# Side chains at a minibinder's interface with CoA pyrophosphatase

The target is CoA pyrophosphatase from Acidimicrobiia.

Target sequence: MNSLPSRGGPQRIPRPPGVRPGAAAPWADLPPAERRVDLVALRDVLGARGAAPIADTRNRLSAVLIPLYAHRDEPHVILTRRAAHLRTHSREVAFPGGGQEPGDADLWETALRETREEIGLDPAAATCIGELDPFFTVGSDSLVHSYVAELPAGRPAGLRPDPSEVEKILHVPLSKLLAPDVYRQELWPRDGTMRPINFFEIPGDTIWGATAAILRQLLVIAAGIAAR

Starting binder: DDKIFYLFVILILYLKENDGGTKPFLKFLEKYKKKYGESEELEKFEKNLEKLVEEFKEYGFDFDLLLDPEEYKKVIEFEKKIL

Modelled complex:
């Protein structure tokens, strides 16, 4: 191996003054052999949680899909890098997804419809295995539900980014997100509070913000770590 | 005792609901002052208010502030106590 690829990428990170270091990764104290993803445990935990209630809110309802598949016995997640010309969050790494439309039967269908539009994933290829915790994005005015999906046929063929929304489709091994020096947390001052902002530094991209928060929760569950 | 943070969240929500218009938030803030009075923290928030509104109007808020549903509920309950 001549050199490892550089970590980080084109994402603009509007770091305010006064940032402090945050908490270490939840998996930092695990022995290297135990820093692994267990899809069986993930299915069991998410199955037991059931559907998340939809809070009554003035905010728009949105859904994202967290597509997982096994490749050579290694779980991978599919993400997107948003197109450079988008008004907000350009070039940010995101899960495929978007706002609910009147024709959607539920938010799971929203996630599937948006994922088909953005990356061409066949909805029939995805099986819902459960939800992560919902959250509000105050700046984007959205209540977001995150659906974890398994692709039982493995790595999907023929994915195509919609260039109006997606610059690149990313396939990320989950075990690489658990590796040393990939995750960090920063505390960002925000009008009287210190808010945790999560980061994953991978070759070619910095995953941060909402996407990193979702990944952190996924990995805590998938690695079998008790919630803190 | 996170009242200033709640005011910040409410500011963003009101700017979104009113396409950047500030009058509804300013009316809310006057009710807040009648209930809780002035403080050093409130004075700092007010000094930054024009800047926050300009950032919203020019760029939106690029940074998404994430709230779990219980935090959001606390913000809404706080709003109701003022209204």
């Amino acid at each position: 191996m001549n050199s490892l690829p550089s970590r980080g990428g084109p994402q603009r990170i509007p770091r305010p003054p006064g940032v402090r270091p945050g908490a270490a990764a939840p998996w930092a104290d695990l022995p290297p052999a135990e820093r692994r993803v267990d899809l069986v445990a993930l299915r069991d935990v998410l199955g037991a949680r059931g559907a998340a209630p939809i809070a009554d809110t003035r905010n728009r309802l949105s859904a994202v899909l967290i597509p997982l598949y096994a490749h050579r016995d290694e779980p991978h997640v599919i993400l997107t890098r948003r197109a450079a010309h988008l008004r907000t969050h350009s070039r940010e790494v995101a899960f495929p997804g978007g706002g609910q439309e009147p024709g959607d039967a539920d938010l799971w269908e929203t996630a599937l419809r948006e994922t088909r539009e953005e990356i061409g994933l066949d909805p029939a290829a995805a099986t819902c295995i459960g939800e992560l915790d919902p959250f509000f994005t105050v700046g984007s005015d959205s209540l977001v539900h995150s659906y974890v999906a398994e692709l039982p046929a493995g790595r999907p063929a023929g994915l195509r980014p919609d260039p109006s929304e997606v610059e690149k489709i990313l396939h990320v091994p989950l075990s690489k997100l658990l590796a040393p020096d990939v995750y960090r947390q920063e505390l960002w001052p925000r009008d009287g509070t210190m808010r945790p902002i999560n980061f994953f530094e991978i070759p070619g991209d910095t995953i941060w913000g909402a996407t990193a928060a979702i990944l952190r929760q996924l990995l805590v569950i998938a690695a079998g770590i008790a919630a803190r | 005792d996170d009242k200033i943070f709640y005011l910040f969240v409410i500011l963003i929500l009101y700017l979104k609901e009113n396409d950047g218009g500030t009058k509804p938030f300013l009316k809310f803030l006057e009710k807040y002052k009648k209930k809780y009075g002035e403080s050093e923290e409130l004075e700092k928030f007010e000094k930054n208010l024009e800047k926050l509104v300009e950032e919203f109007k020019e760029y939106g808020f690029d940074f998404d502030l994430l709230l779990d549903p219980e935090e959001y509920k606390k913000v809404i309950e706080f709003e109701k106590k003022i209204l």

All structures and changes in binding described here are computed predictions, not measurements.

## The binder's helices and interface loop

The first candidate makes the swaps F8W/I76V in the starting binder. F8, in helix 1, rests against target R190 and D191, while I76, in helix 4, only grazes target R58. Predicted affinity is about the same, so the start remains the template, the best design so far on which each candidate is built. W8 keeps both neighbours, and V76 makes no lasting contact.

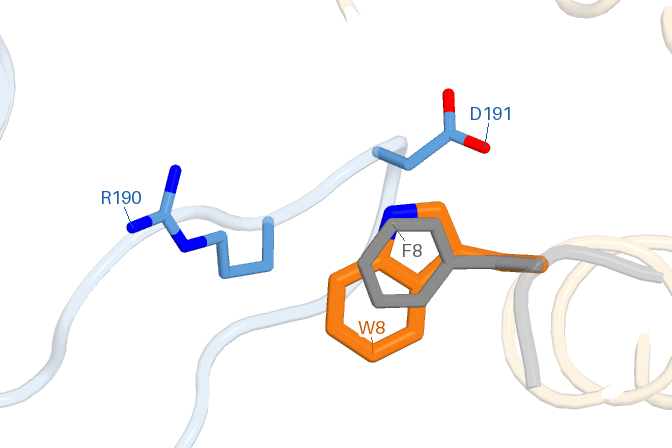
F8W beside target R190 and D191, with the old side chain gray, the new one orange and target residues blue. Each close-up shows one of several predicted models, with close polar atoms joined by dashes; the description keeps to bonds found in a majority of the models.

In L13F/L66P, helix 1 residue L13 starts out brushing target R58, N59 and D141. Loop residue L66 lies against target F135, T137 and A210, and its backbone hydrogen-bonds to R195. The calculation disfavors the pair and finds no reliable pose. Proline may distort the loop backbone, though F13 could also contribute.

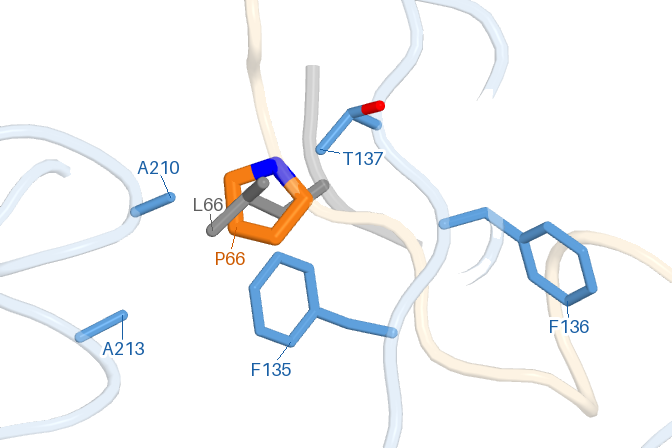
L66P near target F135, T137 and A210.

F63N replaces a loop phenylalanine that leans on target R190. Predicted affinity is far higher, and this becomes the template. N63 hydrogen-bonds to target E92 and the A210 backbone, and sits against W208 and G209. The small amide probably satisfies polar groups that a phenyl ring cannot. The pose shifts too, with binder D62 leaving target R12 for H89 and S140.

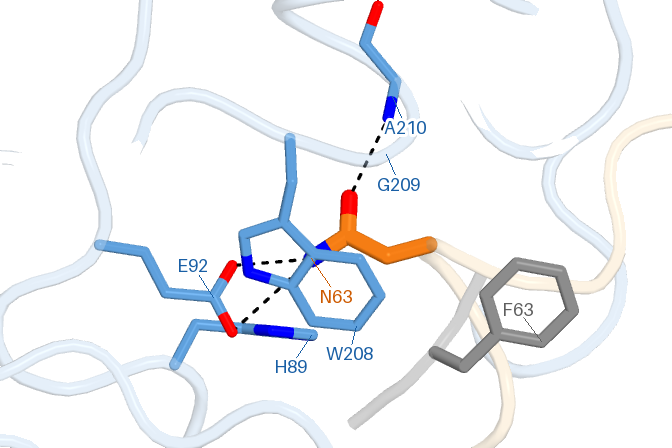
F63N among target E92, W208, G209 and A210, with the old binder laid onto the new pose.

G60Q/D62E alters the same loop. G60 scarcely reaches target G139, whereas D62 hydrogen-bonds to target H89, S140 and the backbone of G139 and S140. The swaps are predicted to be damaging. Q60 adds little, and of those bonds E62 keeps only the one to H89, suggesting that its longer side chain overshoots the site. Losing glycine's flexibility may also matter.

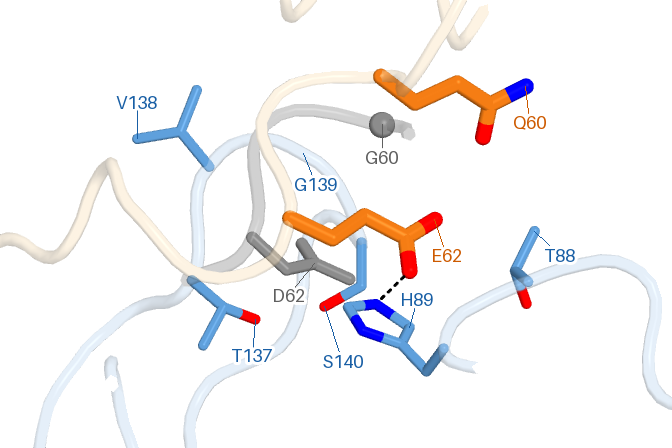
G60Q/D62E beside target H89, G139 and S140.

L67Q changes a loop leucine that touches target V138 and pairs backbone to backbone with F136. Predicted affinity is far lower. No dependable pose emerges, but a polar amide is plausibly a poor cover for the hydrophobic valine.

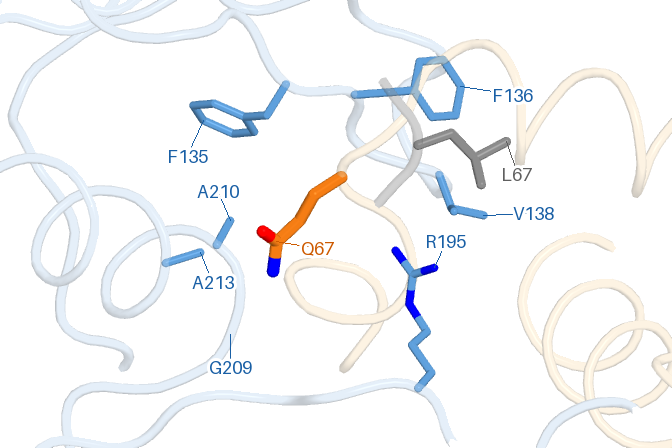
L67Q near target F136 and V138.

F5M/I12E turns to helix 1, where F5 contacts target R190, T193 and R195, and I12 contacts target V138. This candidate is strongly disfavored by the calculation and cannot be placed with confidence. Burying a charge against V138 is a likely cost, although the two effects cannot be separated.

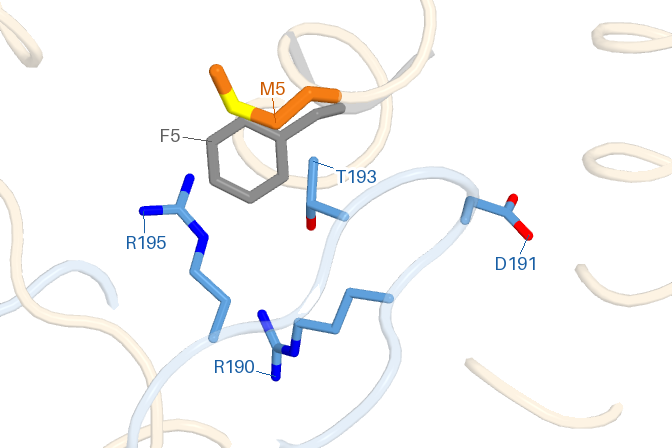
F5M beside target R190, T193 and R195.

F61D replaces a loop residue that lies on target R190 and shares a backbone hydrogen bond with G139. It is predicted to be very damaging. In an altered pose, D61 touches target T88 and bonds through its backbone to H89, while binder positions 61 and 62 both lose their bonds to target G139. A second acid beside D62 may unsettle the loop.

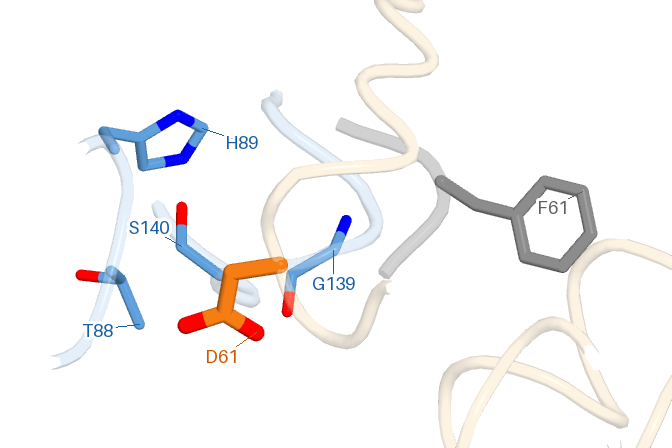
F61D near target T88, H89 and G139, with the old binder laid onto the new pose.

F8W now comes alone, with F8 still against target R190 and D191. Predicted affinity is much lower. W8 keeps those partners, but binder D62 loses its bond to target H89, and binder E58 its salt bridge to target R12. The larger ring may disturb the present pose. The first candidate, which tolerated it, had a different loop arrangement and also carried I76V.

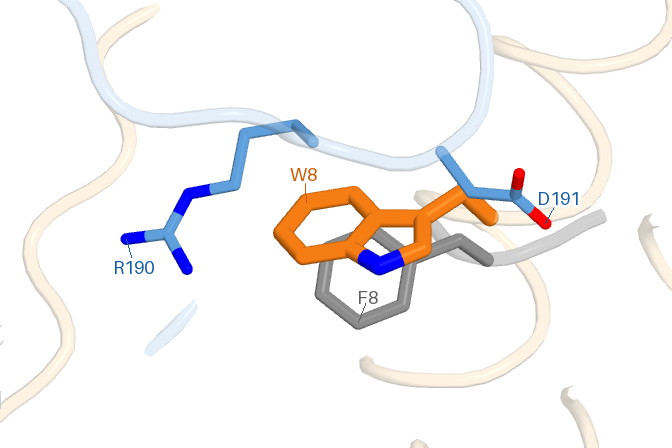
F8W against target R190 and D191.

## Around target residues 135 to 141

L66I/D68S pairs two loop swaps. L66 sits against target F135, T137 and A210, and D68 has no stable partner. The calculation favors this candidate, and both swaps enter the template. I66 preserves the leucine's contacts, S68 just reaches target F136, and binder Y59 gains a hydrogen bond to target R12. The local contacts change too little to explain the gain.

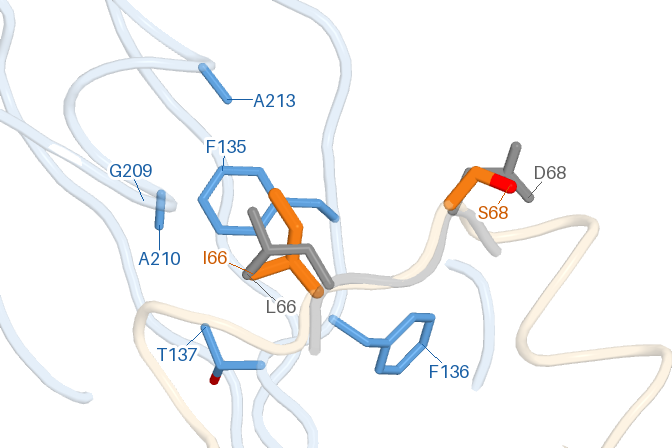
L66I/D68S beside target F135, F136, T137 and A210.

Next is E17R/D64E. In helix 1, E17 has no steady contact, while loop residue D64 touches target W188 and W208 and forms a salt bridge with R190. The pair is predicted to be advantageous and is carried forward. R17 makes a salt bridge with target D141, despite the like charge of target R58 nearby. E64 retains the R190 bridge and lies against target W188 and I197. The new charge pair, the longer acid or both could be responsible.

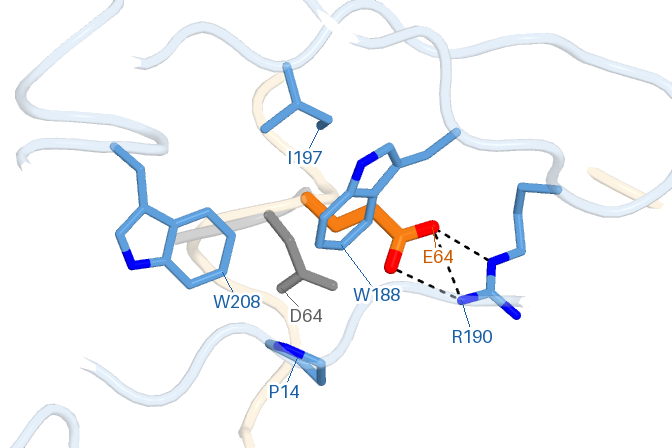
D64E among target W188, R190, I197 and W208.

D62H/L67F replaces the aspartate bonded to target H89, G139 and S140, and the leucine on target V138. Predicted affinity is lower. F67 keeps the leucine's contacts and adds target R195, but H62 hydrogen-bonds only to H89. The resemblance to E62 suggests that this site suits a short carboxylate.

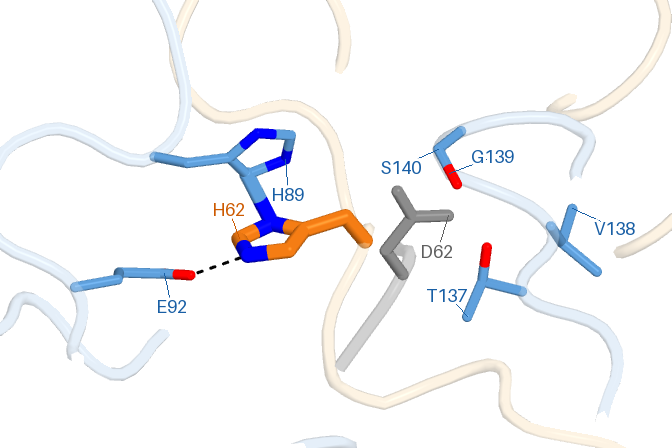
D62H near target H89, G139 and S140.

K16I/Y72I spans two helices. K16, in helix 1, runs along target G139, S140 and D141. Y72, in helix 4, hydrogen-bonds to target N59 and touches F136. The calculation strongly disfavors the combination. I16 loses S140 and I72 loses N59, so the shorter, nonpolar side chains probably serve these polar partners poorly. Neither swap is isolated.

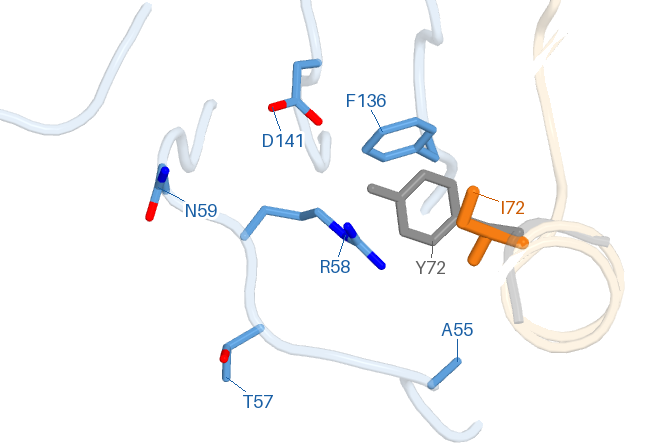
Y72I beside target N59 and F136.

## Around target R190 and R195

F8W is applied to the current template, in which F8 touches only target R190. The swap is predicted to be highly damaging. W8 gains a hydrogen bond to target D191, yet binder D62 loses its contact with target T137 and its bond to the G139 backbone. A local gain apparently comes at the expense of the loop's fit.

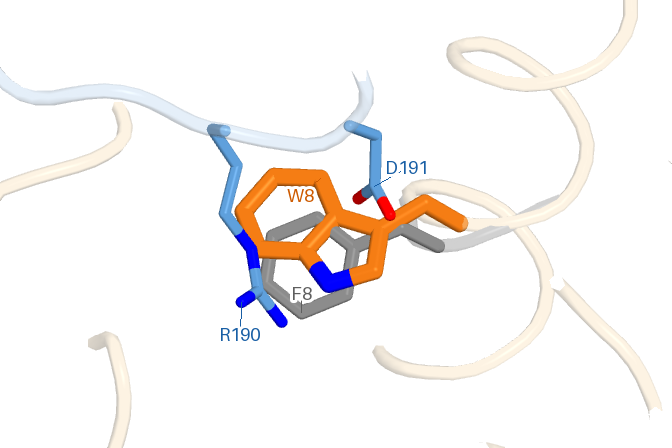
F8W next to target R190 and D191.

In F61Y/L65F, loop residue F61 by now only skims target R190, and L65 meets target V138 through both side chain and backbone. This pair is disfavored by the calculation. Y61 stays marginal, F65 keeps V138 and adds R190, and binder R17 no longer rests against target D141. These contacts offer no clear explanation.

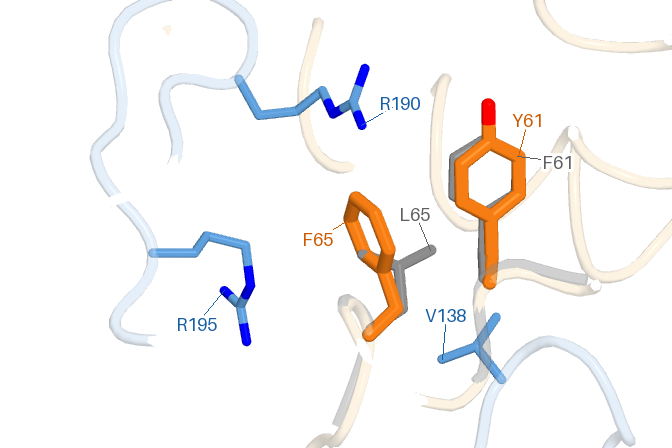
F61Y/L65F near target V138, R190 and R195.

F8M/E71D changes the ring on target R190 and a helix 4 glutamate that forms a salt bridge with target R195. The swaps are predicted to be tolerated, with no clear gain, so the template stays. M8 still touches R190, while D71 loses the bridge. Flexible, nonpolar methionine seems able to stand in for phenylalanine.

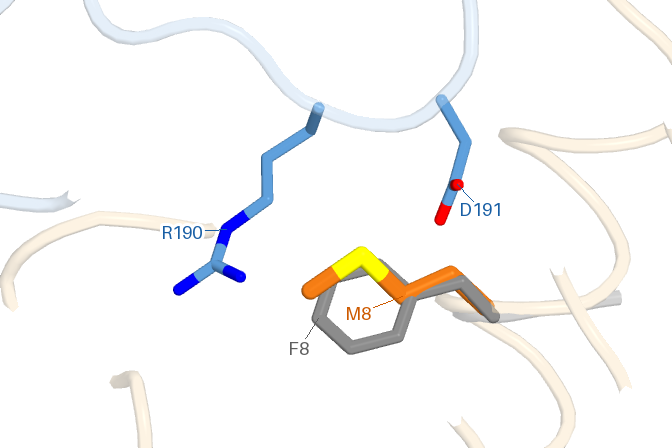
F8M beside target R190 and D191.

E71Q removes the charge from that same partner of target R195. Predicted affinity is essentially unchanged, and the template is kept. Q71 has no persistent contact. The bridge may be worth little, or may be offset by one between binder E55 and target R190, which appears with both swaps at position 71.

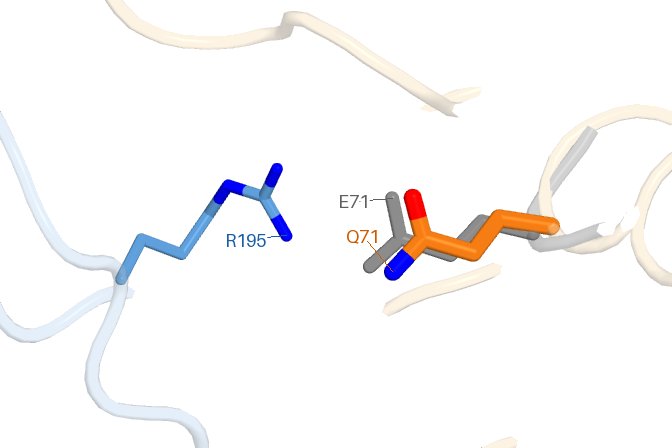
E71Q near target R195.

F8H/K16Q alters the helix 1 residues lying on target R190 and on target G139 to D141, respectively. Predicted affinity falls sharply. H8 hydrogen-bonds to target D191, Q16 loses D141, and binder D62 again loses its bond to the G139 backbone. The parallel with W8 suggests that bonding to D191 pulls the binder out of position, though losing the lysine's charge near D141 could matter as much.

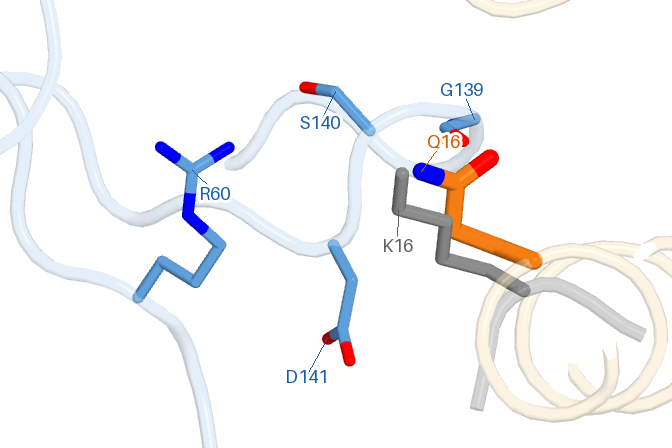
K16Q beside target G139, S140 and D141.

F5L/E64W replaces the helix 1 ring on target R190, T193 and R195, and the loop acid paired with R190. The calculation disfavors it. L5 makes only glancing contacts, and W64 lies against target W188, R190 and W208 without a salt bridge. The added aromatic surface probably fails to repay the lost packing and charge pairing.

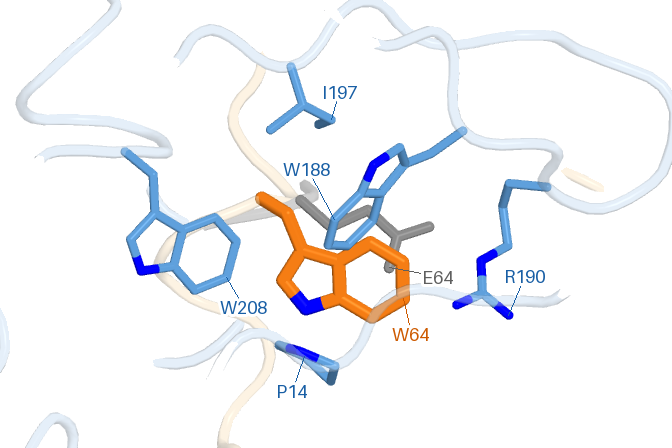
E64W among target W188, R190 and W208.

## The interface as a whole

The best design carries E17R/F63N/D64E/L66I/D68S. Its predicted affinity is far higher than the start's, and its interface is modelled with confidence.

Final binder: DDKIFYLFVILILYLKRNDGGTKPFLKFLEKYKKKYGESEELEKFEKNLEKLVEEFKEYGFDNELILSPEEYKKVIEFEKKIL

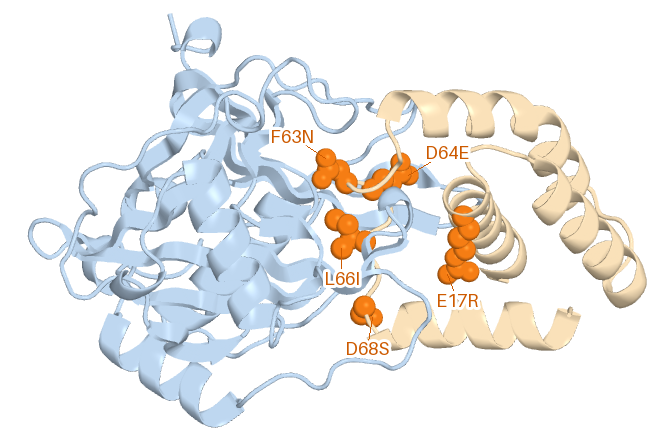
The whole final complex, with the target pale blue, the binder pale orange and side chains that differ from the start as orange spheres.

The predictions favor an interface centred on binder loop residues 62 to 67. The first half is polar, with a short acid at 62 for target H89, G139 and S140, asparagine at 63 for target E92 and A210, and an acid at 64 for target R190. Among the gains, only that of F63N is traced to a single swap. The second half is aliphatic: L65, I66 and L67 cover target V138, F135 and A210 while their backbones hydrogen-bond to the target.

Around the loop, the calculation prefers nonpolar residues at binder positions 5, 8 and 12, positive side chains at 16 and 17 near target D141, and tyrosine at 72 for target N59, although much of this evidence comes from paired swaps. Binder position 71 is permissive. The predictions argue against polar or charged groups facing target V138, proline at 66, aspartate at 61, larger residues at 62 and, with N63 in place, tryptophan or probably histidine at 8.